What a nanobody needs to fit an Oceanospirillaceae thioredoxin

The target is a thiol reductase thioredoxin from Oceanospirillaceae.

Target sequence: MDNTDIRLSSNGHSYPQPLAVAWFSARWCAPCKQLAPIIDRIKSAYQDRLHIEKIDVDDQPELAAEFGVRAVPTLVLISRKKVLSFTVGATPYSELSQWIDRYLDESGN

Starting nanobody, numbered sequentially along the chain: DVQLQESGGGLVQAGGSLRLSCAASGSFEDMLIVGWWRQAPGKEREFVARINEDGEKKLADSVKGRFTISIDSAENTLALQMNRLKPEDTAVYYCFAFDLKSYWGQGTQVTVSS

Every structure and every effect on binding described here is computed, not measured.

1. What is the expected affinity change for I to F at position 33, R to N at position 50 and L to K at position 100, made together? Result: a predicted decrease. These swaps touch CDR1, CDR2 and CDR3, the nanobody's three binding loops. Neither the starting design nor the variant docks convincingly, so contacts cannot explain the drop. The starting design remains the template, the best design so far.

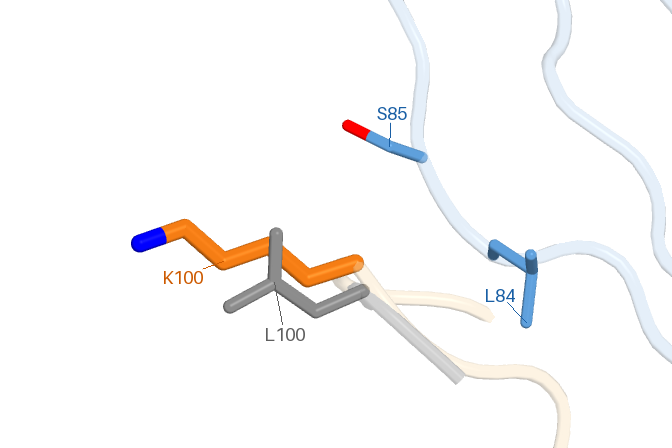
L to K at position 100 near target L84 and S85, with the old binder laid onto the new pose; close-ups show the old side chain in gray, the new in orange and target residues in blue. In every panel, a dashed line is a polar contact in that particular model; the text counts only contacts that most of the models share.

2. Is the variant with only L to V at position 100 predicted to bind less well than the template? Result: no, it is predicted to bind far better. A credible pose appears, with V100 in CDR3 resting against target A20, A22 and I78, all on strands. Valine is shorter than leucine and branches closer to the backbone, which probably lets the loop sit snugly on this hydrophobic patch. This variant becomes the template.

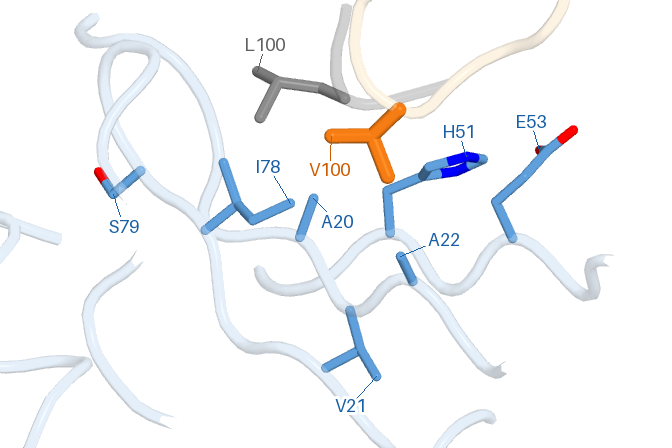
L to V at position 100, with target A20, A22 and I78 among the residues drawn.

3. Would R to N at position 50, K to R at position 58 and K to N at position 101 disrupt binding? Result: yes, predicted binding is severely disrupted. In the template's CDR2, R50 forms a salt bridge with target E66 and K58 forms one with target E62, while K101 in CDR3 lies against target H51. The variant has no reliable pose. Removing two positive charges from a binder facing an acidic helix is a plausible cause, though the swaps cannot be separated.

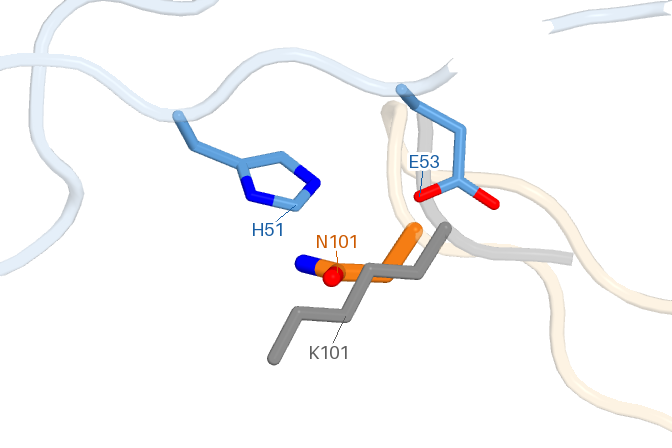
K to N at position 101, with target H51 and E53.

4. Before K to N at position 58 goes on the order sheet, does it hurt binding? Result: yes, predicted binding suffers. Binder K58 pairs with target E62, whereas the shorter, neutral N58 only grazes target E66. The nanobody shifts, letting its R50 pair with E62 and its I33 meet target F67. Those gains apparently fail to make up for the lost lysine.

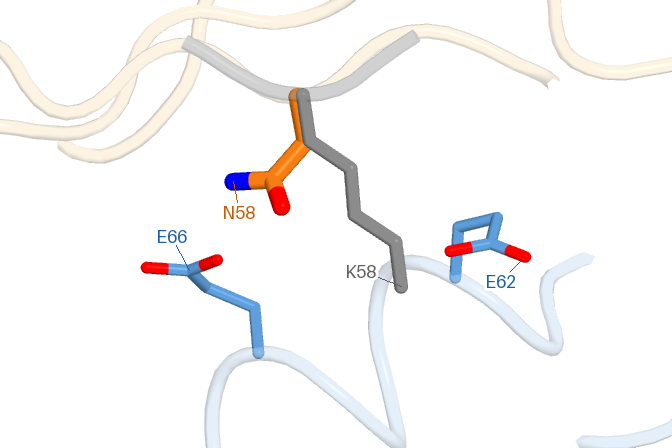
K to N at position 58, with target E62 and E66.

5. What is the verdict on S to F at position 102: tighter, looser or the same? Result: looser, by prediction. Binder S102 in CDR3 makes a backbone hydrogen bond to target E53. In a shifted pose, F102 instead presses against target E53, I55, Q60 and L63. The ring touches more of the target, but making room for it may cost more than it returns.

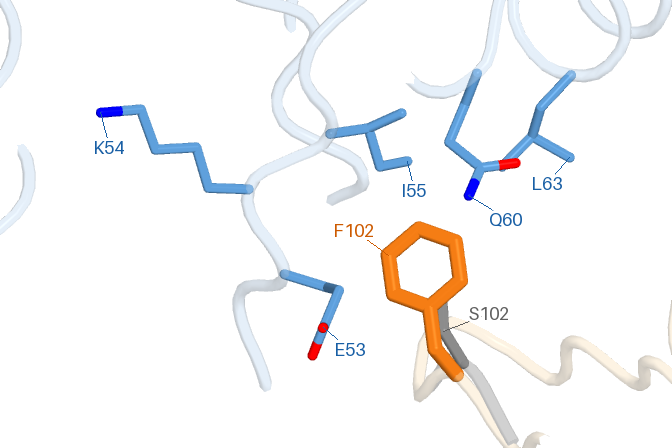
S to F at position 102, with target E53, I55, Q60 and L63.

6. Is F to L at position 96 worth pursuing for binding? Result: no, it is predicted to bind worse. Binder F96 in CDR3 brushes target Q60 and L63, and L96 keeps only the light contact with L63. The pose moves, bringing binder W104 against Q60. Such faint contacts explain little, so the ring may also help support the loop.

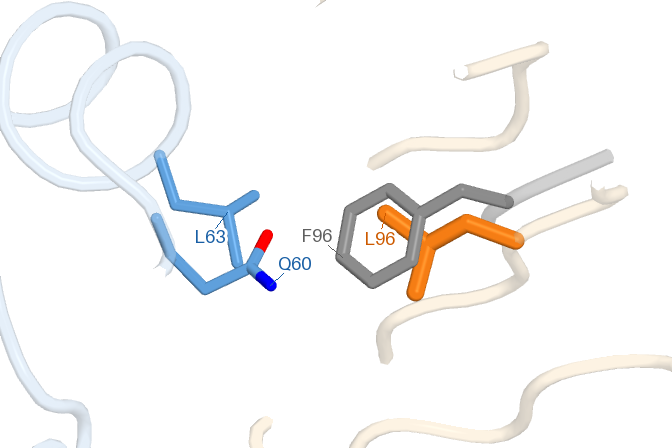
F to L at position 96, with target Q60 and L63.

7. What is the expected affinity change for F to L at position 98? Result: a large predicted decrease. Binder F98 in CDR3 nestles against target I55, L63 and F67, a hydrophobic cluster where a strand meets a helix. With leucine, no convincing pose remains. Leucine is greasy too, so the site seems to depend on the ring's size or shape as well.

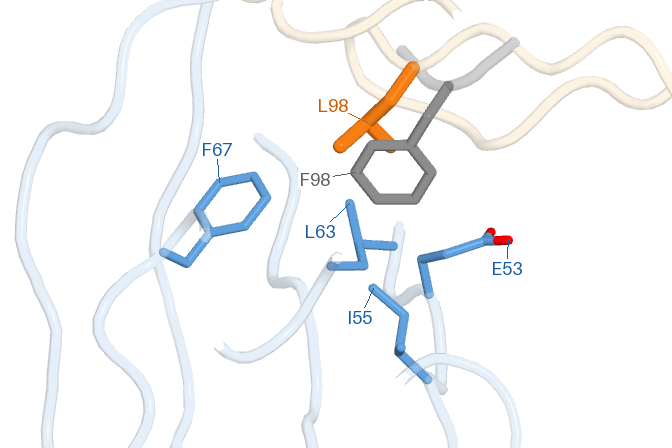
F to L at position 98, with target I55, L63 and F67.

8. Is the variant with M to A at position 31 expected to bind less well than the template? Result: yes, weaker binding is predicted. Both side chains at this CDR1 position merely skim target K81. However, the pose shifts and binder V100 loses its contact with target A22. The cost may therefore be indirect, with methionine helping to hold the loops in place.

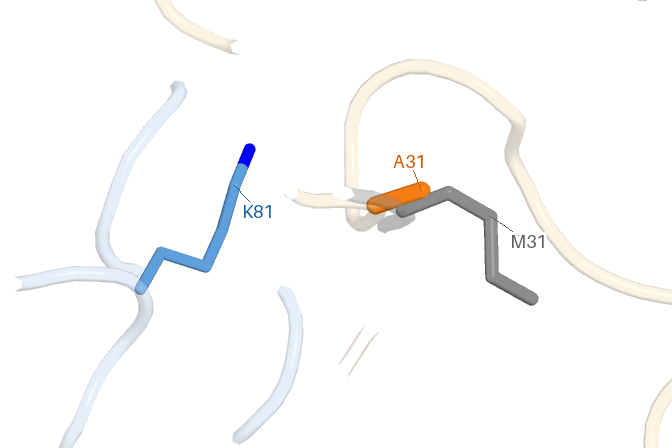
M to A at position 31, with target K81.

9. Would D to W at position 30, N to P at position 52 and V to Y at position 100 disrupt binding? Result: yes, modelled binding weakens. Binder D30 only grazes target K81, while W30 reaches target S10, S14 and Y15. Binder P52 still touches target E66 but cannot donate the hydrogen bond that N52 does. Binder Y100 leaves target A22 and I78 and lies across Q17, P18, A20 and H51, perhaps because it is too large for valine's spot. In the shifted pose, binder E53 pairs with target K81 and binder F96 settles on target Q60, but the salt bridge from binder K58 to target E62 breaks. No single swap can be blamed.

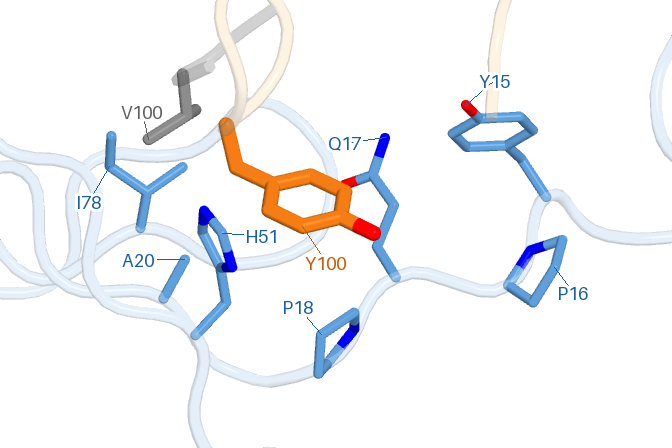
V to Y at position 100, with target Q17, P18, A20, H51 and I78.

10. Before ordering E to K at position 29, F to K at position 96 and K to D at position 101, do they hurt binding? Result: yes, predicted binding suffers badly. In the template, E29 makes a backbone hydrogen bond to target K81, F96 brushes target Q60 and L63, and K101 rests on target H51. The variant has no dependable pose. Two charges are reversed and a ring gives way to a charged side chain, and any of these could be responsible.

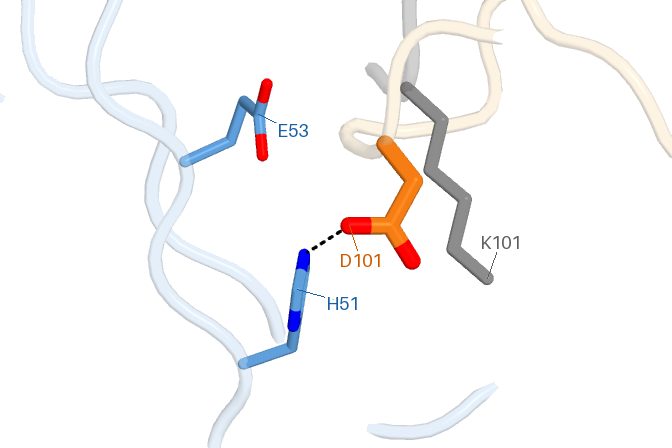
K to D at position 101, with target H51 and E53.

11. What is the verdict on D to E at position 30, M to R at position 31 and F to Y at position 98: tighter, looser or the same? Result: much looser, by prediction. Binder D30 and M31 have only glancing contact with target K81, while binder F98 sits in the hydrophobic cluster. The variant no longer docks convincingly. Tyrosine's hydroxyl may fit poorly there, although the CDR1 swaps could also contribute.

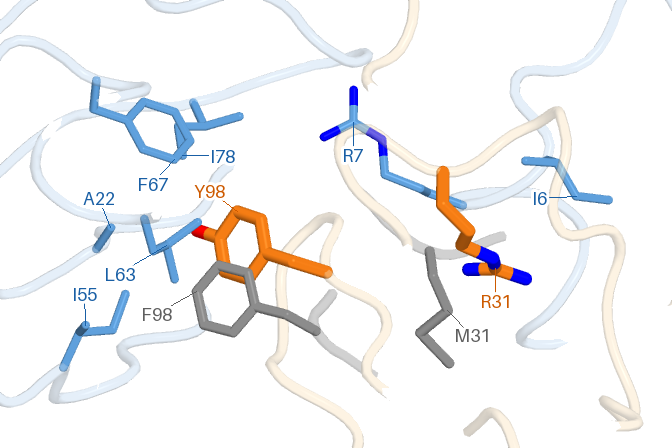
F to Y at position 98 and M to R at position 31, with target I6, R7, I55, L63 and F67.

12. Is the variant with L to V at position 32, F to Y at position 98 and S to N at position 102 worth pursuing? Result: no, it is predicted to bind far worse. The swaps alter binder L32, which leans on target K81, binder S102, whose backbone bonds to target E53, and the ring at 98. Again no trustworthy pose emerges. Tyrosine is the suspect shared with trial 11, but neither trial isolates it.

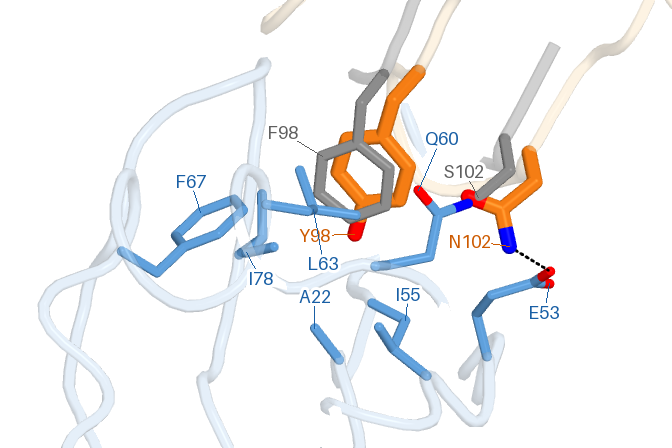
F to Y at position 98 and S to N at position 102, with target E53, I55, L63 and F67.

13. What is the expected affinity change for F to M at position 98? Result: a steep predicted decrease. The binder loses its defined pose. Methionine is hydrophobic and flexible, but probably cannot supply the broad, rigid face that phenylalanine presents to target I55, L63 and F67.

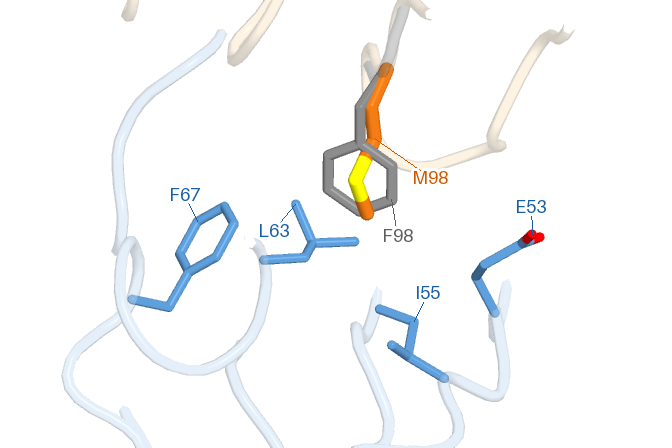
F to M at position 98, with the variant laid onto the template's pose beside target I55, L63 and F67.

14. Is the variant with F to I at position 98 predicted to bind less well than the template? Result: yes, much weaker binding is expected. Isoleucine also leaves the nanobody without a credible pose. Compact and branched, it likely fills too little of the space among target I55, L63 and F67.

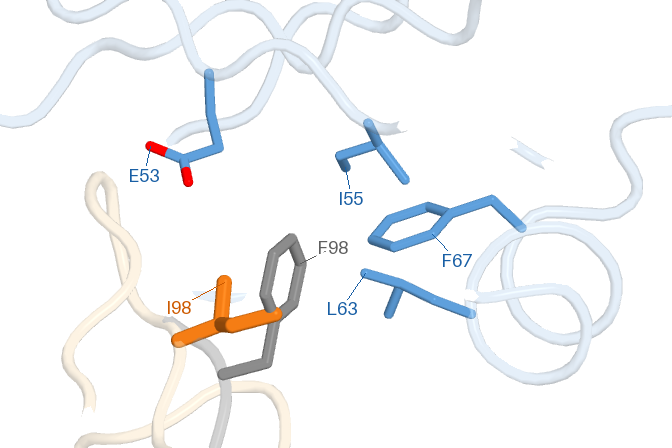
F to I at position 98, with target I55, L63 and F67.

15. Would F to H at position 98 disrupt binding? Result: yes, modelled binding is heavily disrupted. Histidine keeps a flat ring, but a smaller and more polar one, and the pose becomes uncertain. Taken together, the swaps here suggest that the target's cluster needs a side chain that is large, flat and nonpolar all at once.

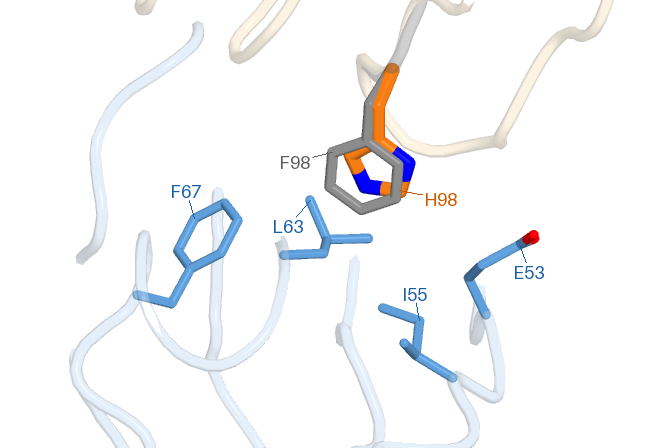
F to H at position 98, with the variant laid onto the template's pose beside target I55, L63 and F67.

16. Before E to D at position 53 goes on the order sheet, does it hurt binding? Result: no, it is predicted to help. Binder E53 in CDR2 hardly reaches target K81, a loop residue. After a shift in pose, D53 sits against that lysine and forms a salt bridge with it. The charge is unchanged, so the shorter side chain presumably places it better. This variant becomes the template.

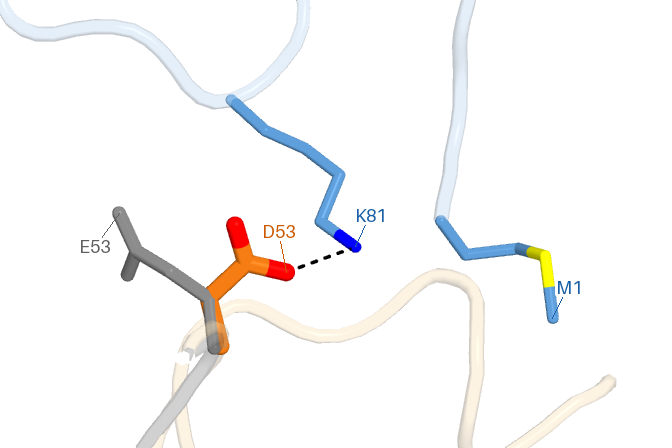
E to D at position 53, with target M1 and K81.

17. What is the verdict on E to F at position 29: tighter, looser or the same? Result: looser, by prediction. The binder's backbone hydrogen bond to target K81 survives, but the ring adds no contact and binder D53 no longer packs against K81. Glutamate's negative charge may help keep that lysine in position.

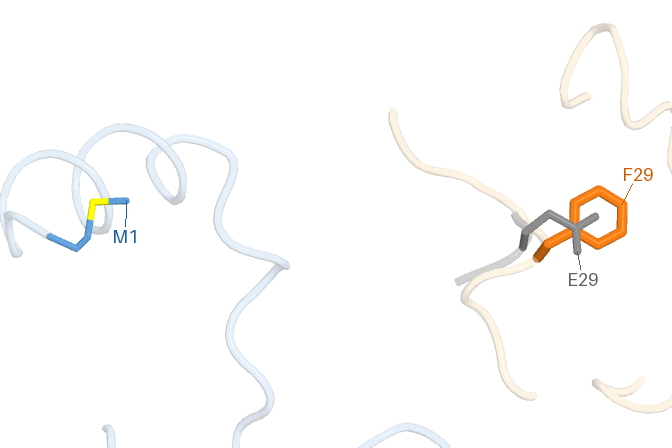
E to F at position 29, with target M1.

18. Is L to F at position 32 worth pursuing for binding? Result: no, it is predicted to bind worse. Binder L32 in CDR1 lies against target I78 and K81. F32 keeps both and adds target F67 and K82, but the pose shifts and binder K58 loses its packing against target E62. The extra bulk may push the nanobody into a poorer overall fit.

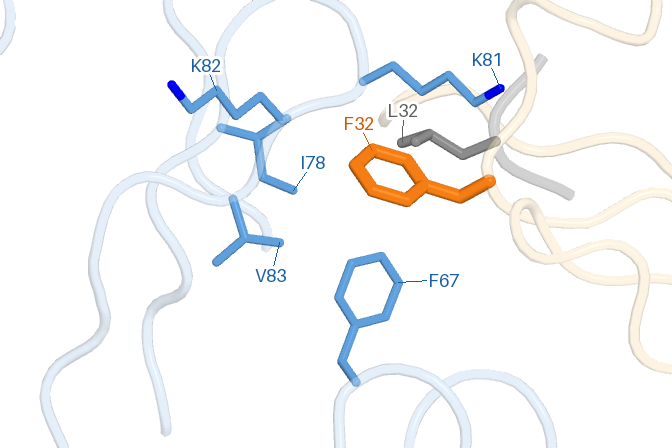
L to F at position 32, with target F67, I78, K81 and K82.

19. What is the expected affinity change for G to V at position 26, I to V at position 33 and S to I at position 102? Result: a predicted increase. In CDR1, V26 meets target G12 where glycine has no steady partner, and V33 keeps I33's contact with target E66 while adding L63. Binder I102 gives up serine's hydrogen bonds to target E53 and rests on target I55, Q60 and L63, a surface it may fit more easily than the phenylalanine of trial 5. As the pose shifts, binder Q5 reaches target I6, binder L32 reaches target F67, and the backbones of binder S25 and target S9 form a hydrogen bond. Binder K58 loses packing against target E62 but keeps the salt bridge. The credit belongs to the swaps as a set, and all three are carried forward.

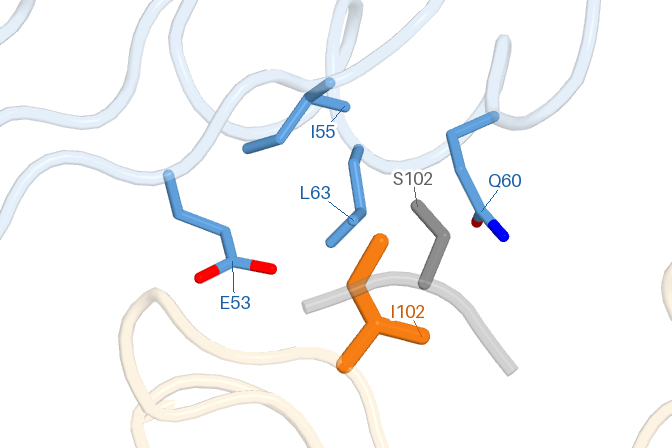
S to I at position 102, with target E53, I55, Q60 and L63.

The best design overall carries V26, V33, D53, V100 and I102. It is predicted to bind far better than the starting nanobody, with moderate confidence in the modelled interface.

Final sequence: DVQLQESGGGLVQAGGSLRLSCAASVSFEDMLVVGWWRQAPGKEREFVARINDDGEKKLADSVKGRFTISIDSAENTLALQMNRLKPEDTAVYYCFAFDVKIYWGQGTQVTVSS

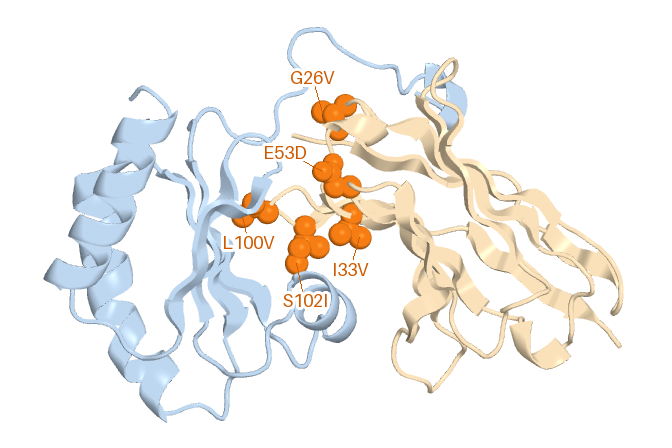
The final complex, with the target in pale blue, the binder in pale orange and the side chains that differ from the start as orange spheres.

What does this target want from a binder? The predictions favor a hydrophobic center supplied by CDR3: phenylalanine at 98 against target I55, L63 and F67, and a compact valine at 100 against target A20, A22 and I78. Beside them, they favor keeping binder F96, M31 and L32. Binder V26, V33 and I102 are supported only in combination.

Around that center, the predictions favor matched charges. Binder R50 and K58 pair with target E66 and E62, binder N52 adds a hydrogen bond to E66, and a short acid at binder position 53 meets target K81, with binder E29 nearby.

They argue against replacing binder F98, removing the charge at 29 or 58, and putting phenylalanine at 32 or 102, where a larger side chain touches more of the target yet lowers predicted binding.